The target is the photosystem II reaction center protein Psb28 from Synechococcus sp.

Target sequence: MSKAAIQFFRGVNEPVVPDIRLTRSRDGRTGQATFRFEQPAAIAPETMGDITGMWMVDEEGEMVTREVNGKFVNGTASALEAVYSWKSEQDFERFMRFAQRYADANGLGYSQSQDSDQTEGADNQQA

Starting antibody Fv, numbered sequentially along each chain: VH: QVQLVQSGAEVKKPGASVKVSCKASGYTFTDYFIHWVRQAPGQGLEWVGWIDPDSGNTFYAQKFRGRVTMTRDTSISTAYMELSRLRSDDTAVYYCARLITYRIDDYSYDAPWGRGTLVTVSS VL: QAVLTQPPSVSGAPGQRVTISCTGSSSNVAIFLRVHWYQQLPGTAPKLLIYENYYRASGVPDRFSGSKSGTSASLAITGLQAEDEADYYCQSSDVNTDTVVFGGGTQLTVL

Predicted complex (target, then binder):
């Protein structure tokens, strides 16, 4: 069973964890996530020209965006930016399941205790 | 300049209701949610809920459901918060504010607050 | 519902650096964490200081800065001044319900 991962090359997990900015429409049904990867493994000079998309892969399958752009400083690639857009509540819910799995796989959740620690109003801070 | 101007202080007895107003100016009133936040003496900020002035839709924090009603009058760019069945622990300053959330319409990053309305509940 | 935890108090002498932490308790909040910071001077309404983890609101001196790491956000104040003595609140929202969460607040004392 594959863990949740992001791939710029099919079958190759990107180890750099991005900063993700989420923006929703006023009615909450549509929106986008903007991913920014600082110095990702995928920007190696010999392979960067081969990037045609970003795949978000988990146990449910995969989602893809083709809106992937290199960011350059002094002619040298330093970051990748990708934009994933959803057009329905179902697509948003699917994306959120991936995001939670991806966060867990990369130690970006709260405690190592899994989802049972998501208690509303509780002061359960864990490192 | 963006302003949120609130109604004056109120003194109420337990069991009564209070209605606080918040008049917006300097921007298009229906473009942004209005949030209500209260602060009891010596305490932190407590979120009460929001109203979307365009649709009139509301969302209340669970603690206040059944006692709070948020309304607005778009013709005078004014939001209202009414809290019923007042108790002494409802004594607080009540603020209206535009707050920043994940919604695209909230990204103005201006985040204005009213000056607050003191509501005192005492026998 | 998400919880934001702040230390109840911090202190520093004039000219020093202090930091105030704001730690979330939900995994989906962590990866999307967008924290806003407010300064509340005694007897006044809160005023936006830092938005979206990093950016200073208009008119805020550059000795105030924000950062984020994992489930935590931090406010840093360098060159501490007597006028910085205030309460500081972090704020985020729930991405699913648009409910707003404030931290418990941090009282900054300038010695």
């Amino acid at each position: 069973m594959s863990k949740a991962a992001i791939q710029f090359f099919r079958g190759v997990n990107e180890p750099v964890v991005p900063d993700i900015r989420l923006t929703r429409s006023r009615d909450g049904r549509t929106g986008q996530a903007t991913f920014r990867f600082e110095q990702p493994a995928a920007i190696a000079p010999e392979t960067m020209g081969d990037i045609t998309g970003m795949w978000m892969v988990d146990e449910e399958g995969e989602m893809v965006t083709r809106e992937v752009n290199g960011k350059f400083v002094n002619g040298t690639a330093s970051a990748l930016e990708a934009v994933y857009s959803w057009k329905s509540e179902q697509d948003f819910e699917r994306f959120m399941r991936f995001a939670q799995r991806y966060a867990d796989a990369n130690g970006l959740g709260y405690s190592q205790s899994q989802d049972s620690d998501q208690t509303e109003g509780a002061d359960n801070q864990q490192a | 300049q963006v302003q949120l101007v609130q109604s004056g202080a109120e003194v109420k007895k337990p069991g009564a209701s209070v209605k606080v107003s918040c008049k917006a100016s300097g921007y298009t009133f229906t473009d942004y949610f209005i949030h209500w936040v209260r602060q009891a003496p010596g305490q932190g900020l407590e979120w009460v809920g929001w109203i979307d002035p365009d649709s009139g839709n509301t969302f209340y924090a669970q603690k206040f459901r059944g006692r709070v009603t948020m309304t607005r009058d778009t013709s005078i760019s004014t939001a209202y918060m009414e809290l019923s069945r007042l108790r002494s622990d409802d004594t607080a300053v009540y603020y209206c504010a535009r707050l920043i959330t994940y919604r695209i319409d909230d990204y103005s990053y201006d985040a204005p607050w009213g000056r607050g309305t003191l509501v005192t509940v005492s026998s | 519902q998400a919880v934001l935890t702040q230390p109840p108090s911090v202190s520093g002498a004039p000219g020093q650096r202090v930091t105030i932490s704001c730690t979330g308790s939900s995994s989906n909040v962590a990866i999307f964490l967008r924290v806003h910071w407010y300064q509340q001077l005694p007897g006044t309404a809160p005023k936006l200081l830092i938005y979206e983890n990093y950016y200073r609101a208009s008119g805020v001196p550059d000795r105030f800065s924000g950062s984020k790491s994992g489930t935590s956000a931090s406010l840093a104040i360098t060159g501490l001044q007597a006028e910085d003595e205030a309460d500081y609140y972090c704020q985020s929202s729930d991405v699913n319900t648009d409910t707003v969460v404030f931290g418990g607040g941090t009282q900054l004392t300038v010695l």

Every structure and outcome here is a computed prediction, with nothing measured in a lab.

## Variant 1

Q: Heavy T30, R103 and D105 all contact target R26, while light R34 lies against the like-charged target R21. What do heavy T30→Q, R103→Y and D105→W, with light R34→E, do to the strength of the complex?

A: Nothing notable is predicted. Heavy W105 loses the salt bridge to target R26, heavy Y103 only grazes that loop, and light E34 rests on target R21. Relief of charge repulsion may offset the losses. The starting design remains the parent sequence.

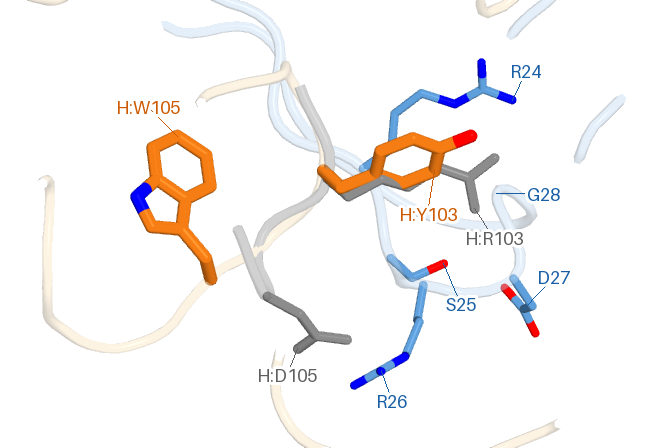
Heavy R103→Y and D105→W near target R24 to G28, with old side chains gray, new ones orange and target residues blue. Here and below, any dashes link polar atoms that lie close in one sampled model; the text goes by what most predictions agree on, which may be fewer bonds.

## Variant 2

Q: Heavy F33 touches target R26, light R34 target R21, and light V95 target L22 and R24; light N28 has no steady partner. Does heavy F33→D, with light N28→W, R34→D and V95→L, gain or lose affinity?

A: Neither; predicted affinity is about unchanged, and the parent sequence stays. Heavy D33 forms a salt bridge with target R26 and light W28 reaches target Q100, but light L95 loses the backbone hydrogen bond to target R24. These effects may cancel.

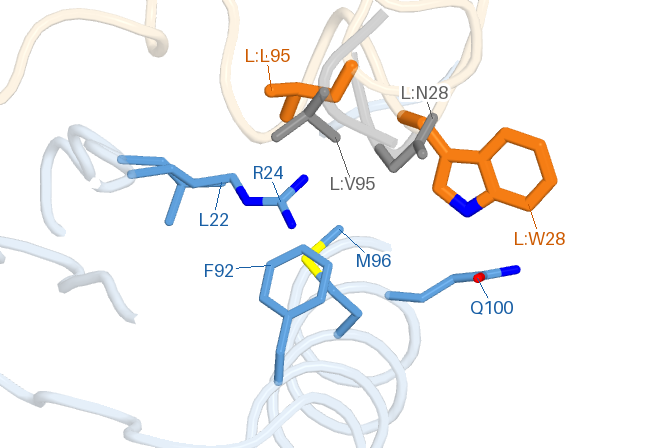
Light V95→L and N28→W with target L22, R24, F92, M96 and Q100.

## Variant 3

Q: Heavy D52 pairs with target R26, heavy I104 lies along target T23 to S25, and heavy Y107 and Y109 brush target R21. Would heavy D52→Q, I104→V, Y107→E and Y109→W be a step backward?

A: No, the prediction is more like standing still, and nothing is kept. Heavy V104 makes only faint contact, and heavy E107 and W109 none that holds. Heavy Q52 bonds to the backbone of target R26, while heavy D31 takes up a salt bridge there, perhaps compensating.

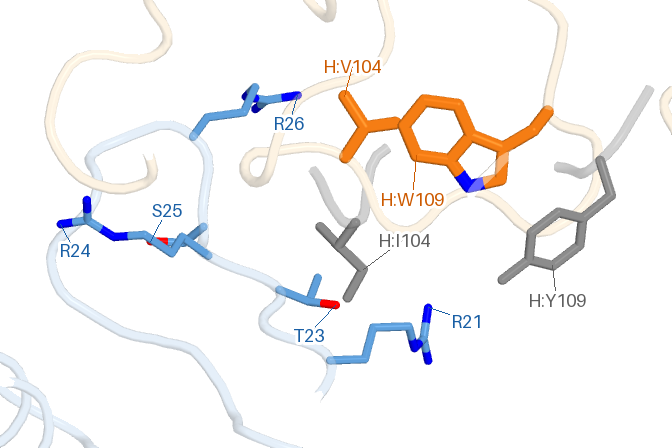
Heavy I104→V and Y109→W with target R21 and T23 to R26.

## Variant 4

Q: Heavy Y102 bonds backbone to backbone with target R24, and light E52 forms a salt bridge with target R21. Heavy Y107 and light S26 skim target R21 and Y110, respectively. Are heavy Y102→W and Y107→I, with light S26→V and E52→Y, favourable or unfavourable?

A: Strongly unfavourable in the prediction, so all are dropped. The antibody cannot be placed reliably, which leaves no contacts to explain the result.

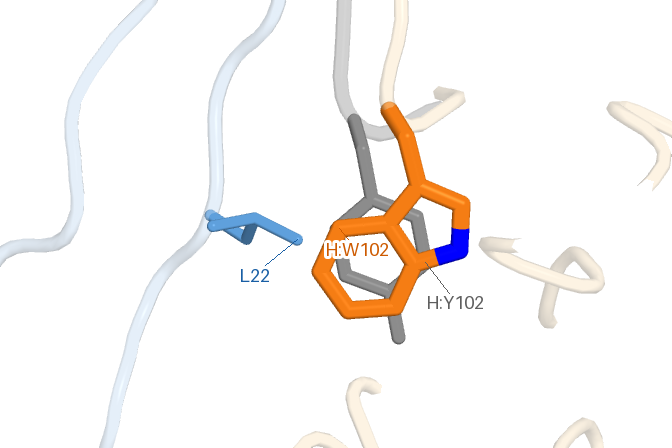
Heavy Y102→W near target L22, with the old binder laid onto the new pose.

## Variant 5

Q: Heavy R103 and I104 in CDR-H3 span target T23 to R26, and light I31 nestles among target I20, Y102, A103 and L108. Would heavy R103→W and I104→D, with light I31→Y, bind less well than the parent sequence?

A: Yes, less well as modelled, and they are discarded. Heavy W103 meets target R24 and heavy D104 pairs with target R26, but light Y31 retains only target L108. Tyrosine may fit this hydrophobic patch poorly.

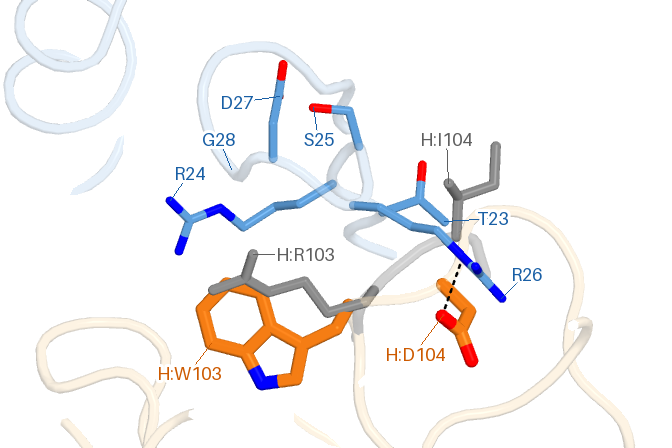
Heavy R103→W and I104→D with target T23 to G28.

## Variant 6

Q: Heavy N57 and light V29 lack steady contacts, whereas heavy I104 shares a backbone hydrogen bond with target R24. What do heavy N57→R and I104→R, with light V29→I, do to the complex?

A: They are predicted to strengthen it, and this becomes the parent sequence. Light I29 in CDR-L1 now reaches target A99 and Q100, and heavy Y102 engages target R24 further. Both new arginines touch only lightly, so isoleucine's extra carbon against the helix is a plausible contributor, though not an isolated one.

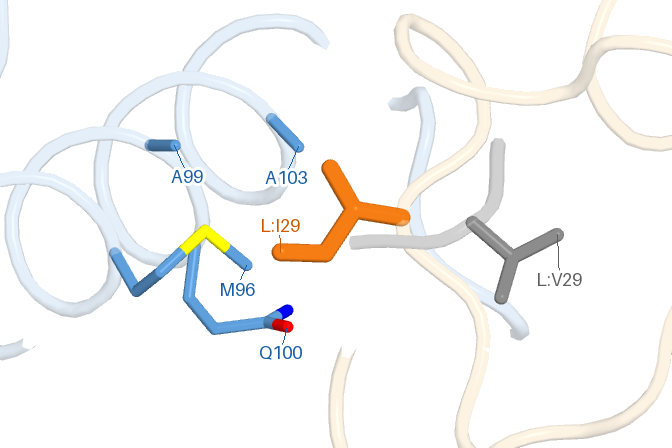
Light V29→I near target M96, A99, Q100 and A103, with the old binder laid onto the new pose.

## Variant 7

Q: Heavy D52 holds a salt bridge to target R26, and light N96 grazes target M96. Does heavy D52→T with light N96→K gain or lose affinity?

A: It loses predicted affinity and is set aside. Light K96 hydrogen-bonds to target Q100, but heavy T52 has no steady partner and heavy T30 loses its bond to target R26. A looser hold on that arginine may be the cost.

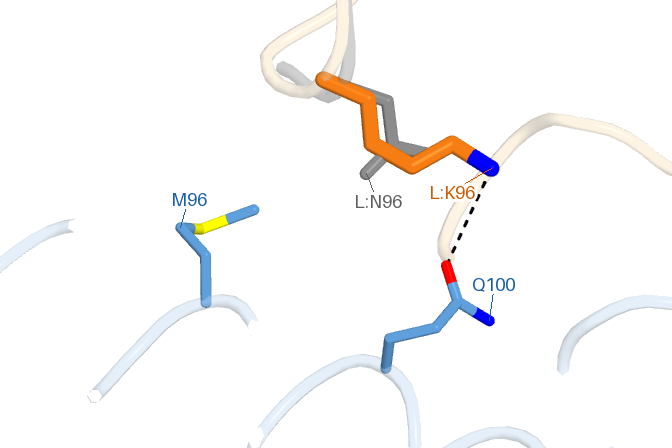
Light N96→K near target M96 and Q100, with the old binder laid onto the new pose.

## Variant 8

Q: Heavy D54 brushes target R26, whose backbone bonds to heavy R103. Light N28 is unengaged, and light N96 skims target M96. Would heavy D54→E and R103→H, with light N28→F and N96→R, be a step backward?

A: Yes, computed binding worsens, so the parent sequence stands. Heavy E54 pairs with target R26, while heavy H103, light F28 and light R96 bond to target S25, Q112 and Q100, respectively. However, heavy Y102 loses contacts with target L22 and R24, which may outweigh those gains.

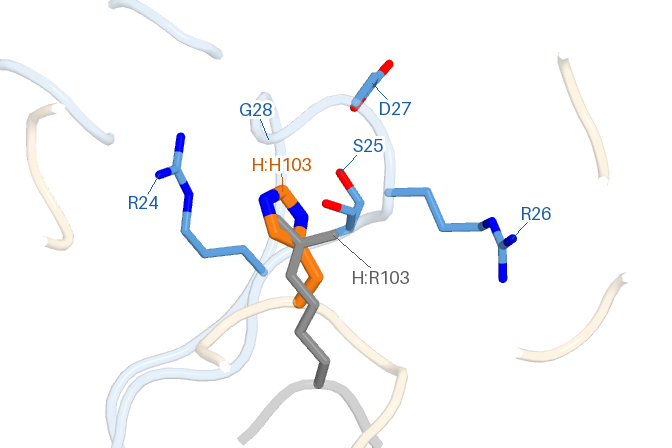
Heavy R103→H with target R24 to G28.

## Variant 9

Q: Heavy F59 has no steady contact, heavy R103 bonds to the backbone of target R26, and heavy D105 now just grazes target S25 and R26. Are heavy F59→A, R103→Y and D105→W favourable or unfavourable?

A: Unfavourable, by prediction, and none is retained. Both new rings lean on target R26, but backbone bonds from heavy D31 to target R26 and heavy Y102 to target R24 disappear. In this parent sequence, the combined bulk may displace the loops.

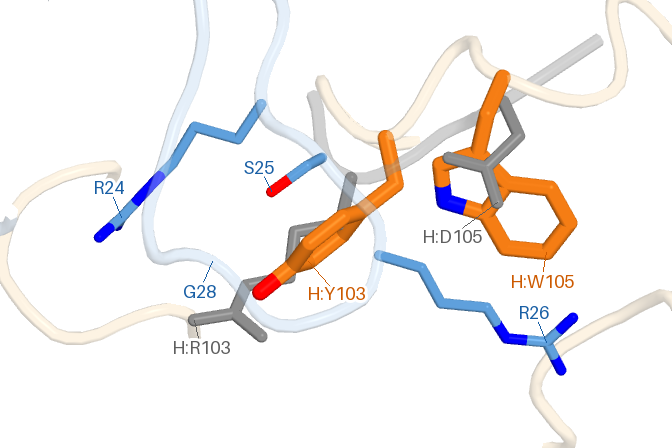
Heavy R103→Y and D105→W near target R24, S25, R26 and G28, with the old binder laid onto the new pose.

## Variant 10

Q: Heavy D54 hardly reaches target R26. Light I29 rests on target A99 and Q100, and light F32 on target I20, L22, F95, M96 and A99. Would heavy D54→E, with light I29→T and F32→L, bind less well than the parent sequence?

A: No, it is expected to bind better, and all three changes carry forward. Heavy E54 forms a salt bridge with target R26, probably through its longer reach. Light T29 keeps the same partners, and light L32 retains target I20, L22 and M96. The credit cannot be divided among them.

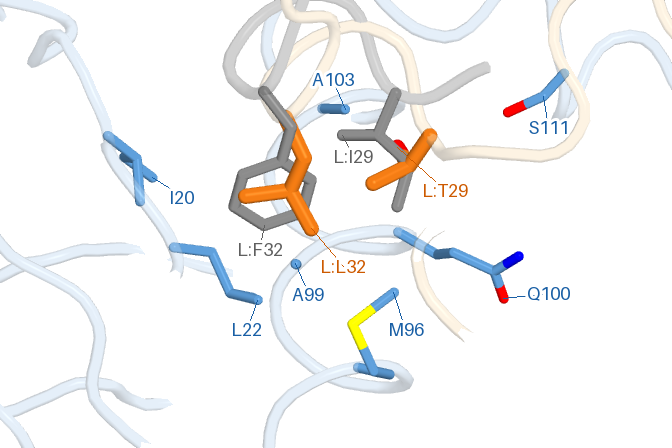
Light F32→L and I29→T with target I20, L22, M96, A99 and Q100.

## Variant 11

Q: Heavy R103 touches target R26 and G28 near the like-charged R24. Light V95 contacts target L22, R24, F92 and M96. What do heavy R103→F and light V95→I do to the complex?

A: They strengthen it slightly in the prediction and join the parent sequence. Heavy F103 lies against target R24, R26 and G28, plausibly providing contact without repulsion. Light I95 keeps target F92 and M96 and its backbone bond to target R24.

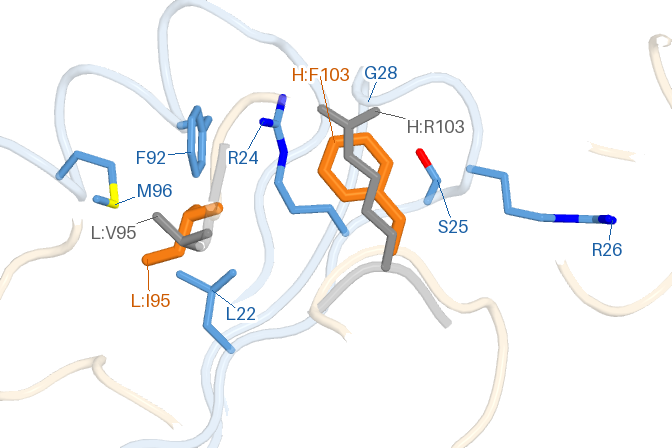
Heavy R103→F and light V95→I with target L22, R24, R26, G28, F92 and M96.

## Variant 12

Q: Heavy I34 and light N28 have no steady partners, light T29 bonds to target Q100, and light N96 skims target R24 and F92. Does heavy I34→M, with light N28→F, T29→I and N96→R, gain or lose affinity?

A: It gains predicted affinity and becomes the parent sequence. Light I29 covers target M96, A99 and Q100, light R96 lies on target F92 and M96, and light D98 gains a salt bridge to target R24. Heavy M34 and light F28 make little or no contact, so fuller coverage of the helix and the new charge pair are likelier explanations.

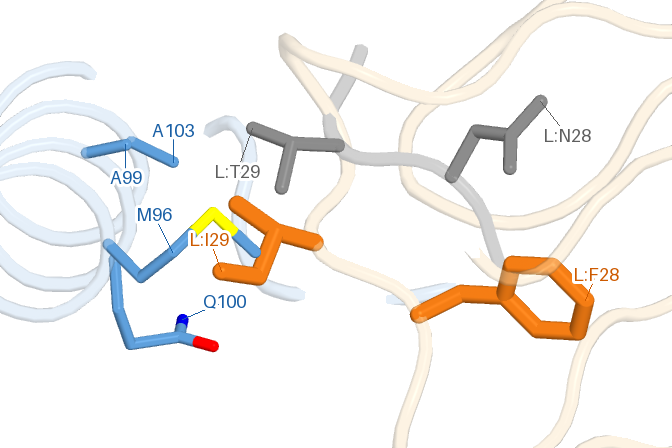
Light T29→I and N28→F with target M96, A99, Q100 and A103.

## Variant 13

Q: Light I29 and L32 share target M96 and A99, while light I95 sits against target L22, W86 and F92. Would light I29→V, L32→F and I95→F be a step backward?

A: Yes, modelled binding worsens greatly, and the changes are dropped. Both phenylalanines make broad contact, but light V29 scarcely reaches the helix, light I31 loses target A103, and light R96 loses target F92. Two larger rings alongside a shortened side chain may unseat the light chain.

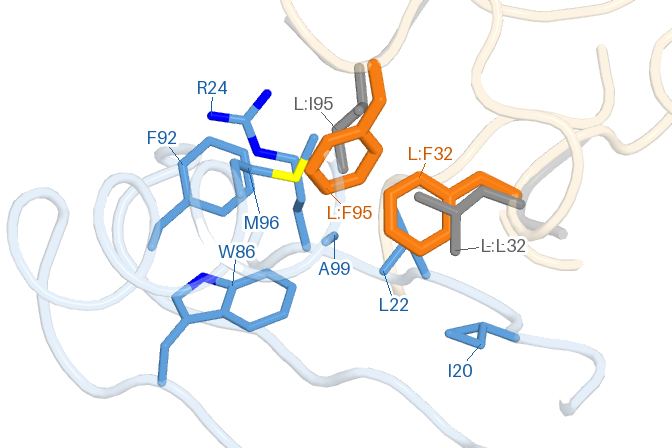
Light I95→F and L32→F near target I20, L22, W86, F92 and M96, with the old binder laid onto the new pose.

## Variant 14

Q: Heavy F33 rests on target R26, and light I29 and R96 cover the target helix between F92 and Q100. Is heavy F33→D, with light I29→H and R96→Y, favourable or unfavourable?

A: Very unfavourable as computed; the parent sequence stays. Light H29 and Y96 bond to target Q100 and E93, respectively, but heavy D33 finds no partner. Target R26 loses its backbone bonds from heavy T30 and D31 and its salt bridge with heavy D52, pairing with heavy D31 instead. That disruption may matter, although heavy D33 is tolerated in variant 2's combination.

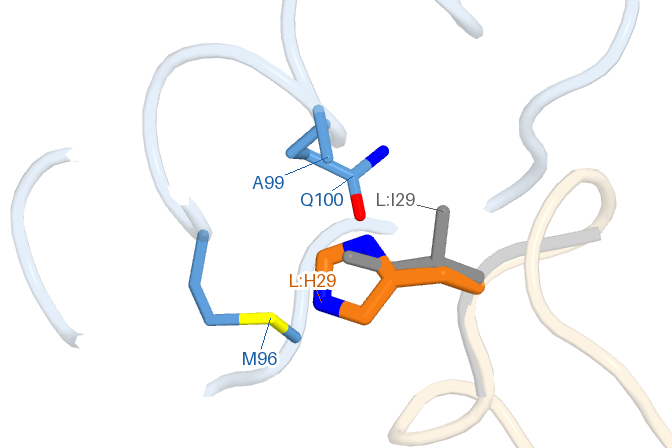
Light I29→H near target M96, A99 and Q100, with the old binder laid onto the new pose.

## Variant 15

Q: Heavy R57 contacts target R26 and D27, while light L32 and I95 both press on the hydrophobic surface around target L22. Would heavy R57→H, with light L32→I and I95→Q, bind less well than the parent sequence?

A: Yes, weaker binding is predicted, and nothing carries forward. Heavy H57 loses contact, light I32 keeps only target I20 and M96, and light Q95 merely skims the surface. Altered branching and a polar amide probably suit this patch less well.

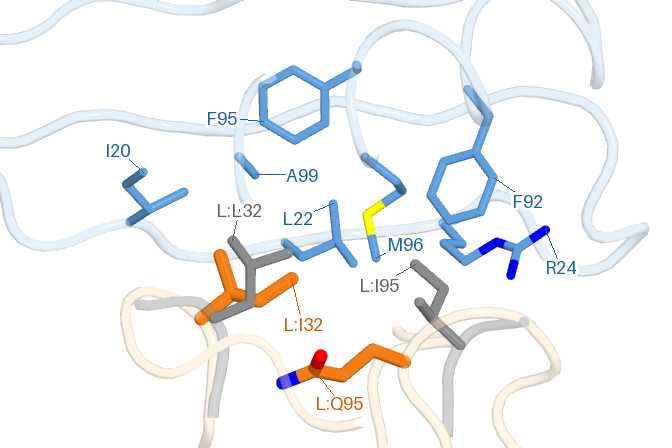
Light L32→I and I95→Q with target I20, L22, F92, M96 and A99.

## Variant 16

Q: Heavy E54 pairs with target R26, and light I95 contacts target L22, R24, W86 and F92. What do heavy E54→D and light I95→F do to the strength of the complex?

A: Nothing notable in the prediction, so the parent sequence is kept. The shorter heavy D54 loses the salt bridge, while light F95 retains those partners and adds target T23. Wider packing may balance the loss.

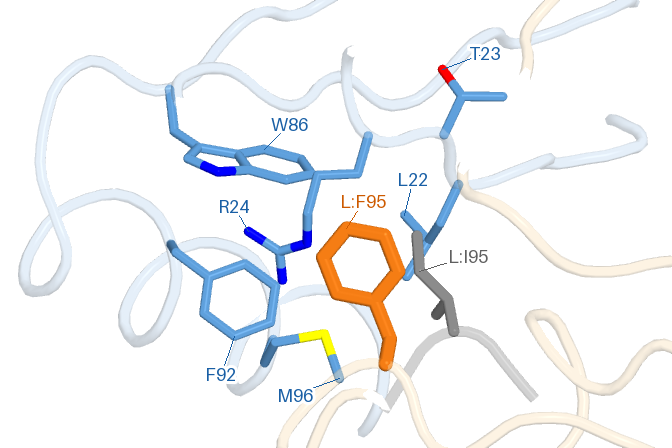
Light I95→F with target L22, T23, R24, W86 and F92.

## Variant 17

Q: Heavy F33 and D105 hold target R26 by packing and a salt bridge, and heavy Y109 hydrogen-bonds to target R21. Does the variant with heavy F33→W, D105→W and Y109→W gain or lose affinity?

A: It loses predicted affinity and is not kept. Heavy W33 and W109 only brush those arginines, while heavy W105 settles on target T23, G31 and Q32. Added bulk appears not to replace the more specific contacts.

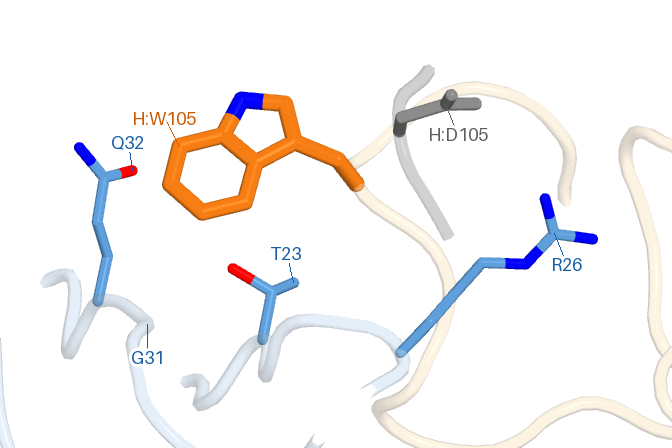
Heavy D105→W with target T23, R26, G31 and Q32.

## What Psb28 wants from a binder

Variant 12 is the best overall, with a confidently modelled interface and far better predicted binding than the start. It carries heavy I34→M, D54→E, N57→R, R103→F and I104→R, and light N28→F, V29→I, F32→L, V95→I and N96→R.

Final sequence: VH: QVQLVQSGAEVKKPGASVKVSCKASGYTFTDYFMHWVRQAPGQGLEWVGWIDPESGRTFYAQKFRGRVTMTRDTSISTAYMELSRLRSDDTAVYYCARLITYFRDDYSYDAPWGRGTLVTVSS VL: QAVLTQPPSVSGAPGQRVTISCTGSSSFIAILLRVHWYQQLPGTAPKLLIYENYYRASGVPDRFSGSKSGTSASLAITGLQAEDEADYYCQSSDIRTDTVVFGGGTQLTVL

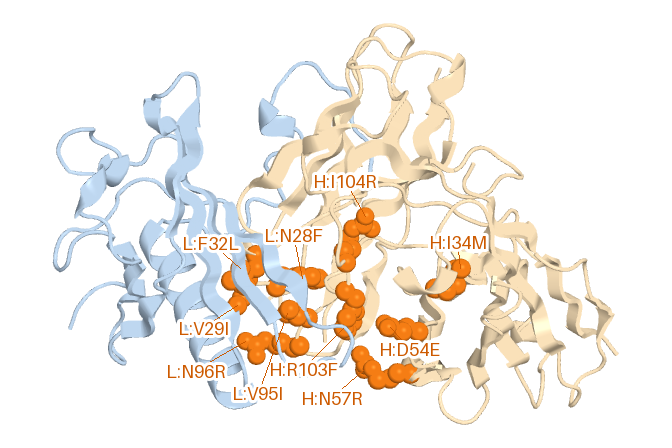
The whole final complex, with the target pale blue, the binder pale orange and side chains that differ from the start as orange spheres.

The predictions favor surrounding target R26 with acids at heavy 52, 54 and 105, phenylalanine at heavy 33, and backbone bonds from heavy 30 and 31. Target R24 is held by the backbones of heavy Y102 and light I95, the ring of heavy F103 and the charge of light D98. Target R21 takes light E52 and heavy Y109.

On the hydrophobic face formed by target I20, L22 and the F92 to A103 helix, they favor isoleucine at light 29 and 31, leucine at light 32, a nonpolar residue at light 95 and arginine's long side chain at light 96.

They disfavor combinations that loosen the hold on target R26, load the heavy loops with tryptophan, or put tyrosine at light 31 or glutamine at light 95. Since every variant combines changes, each single-position preference remains an inference.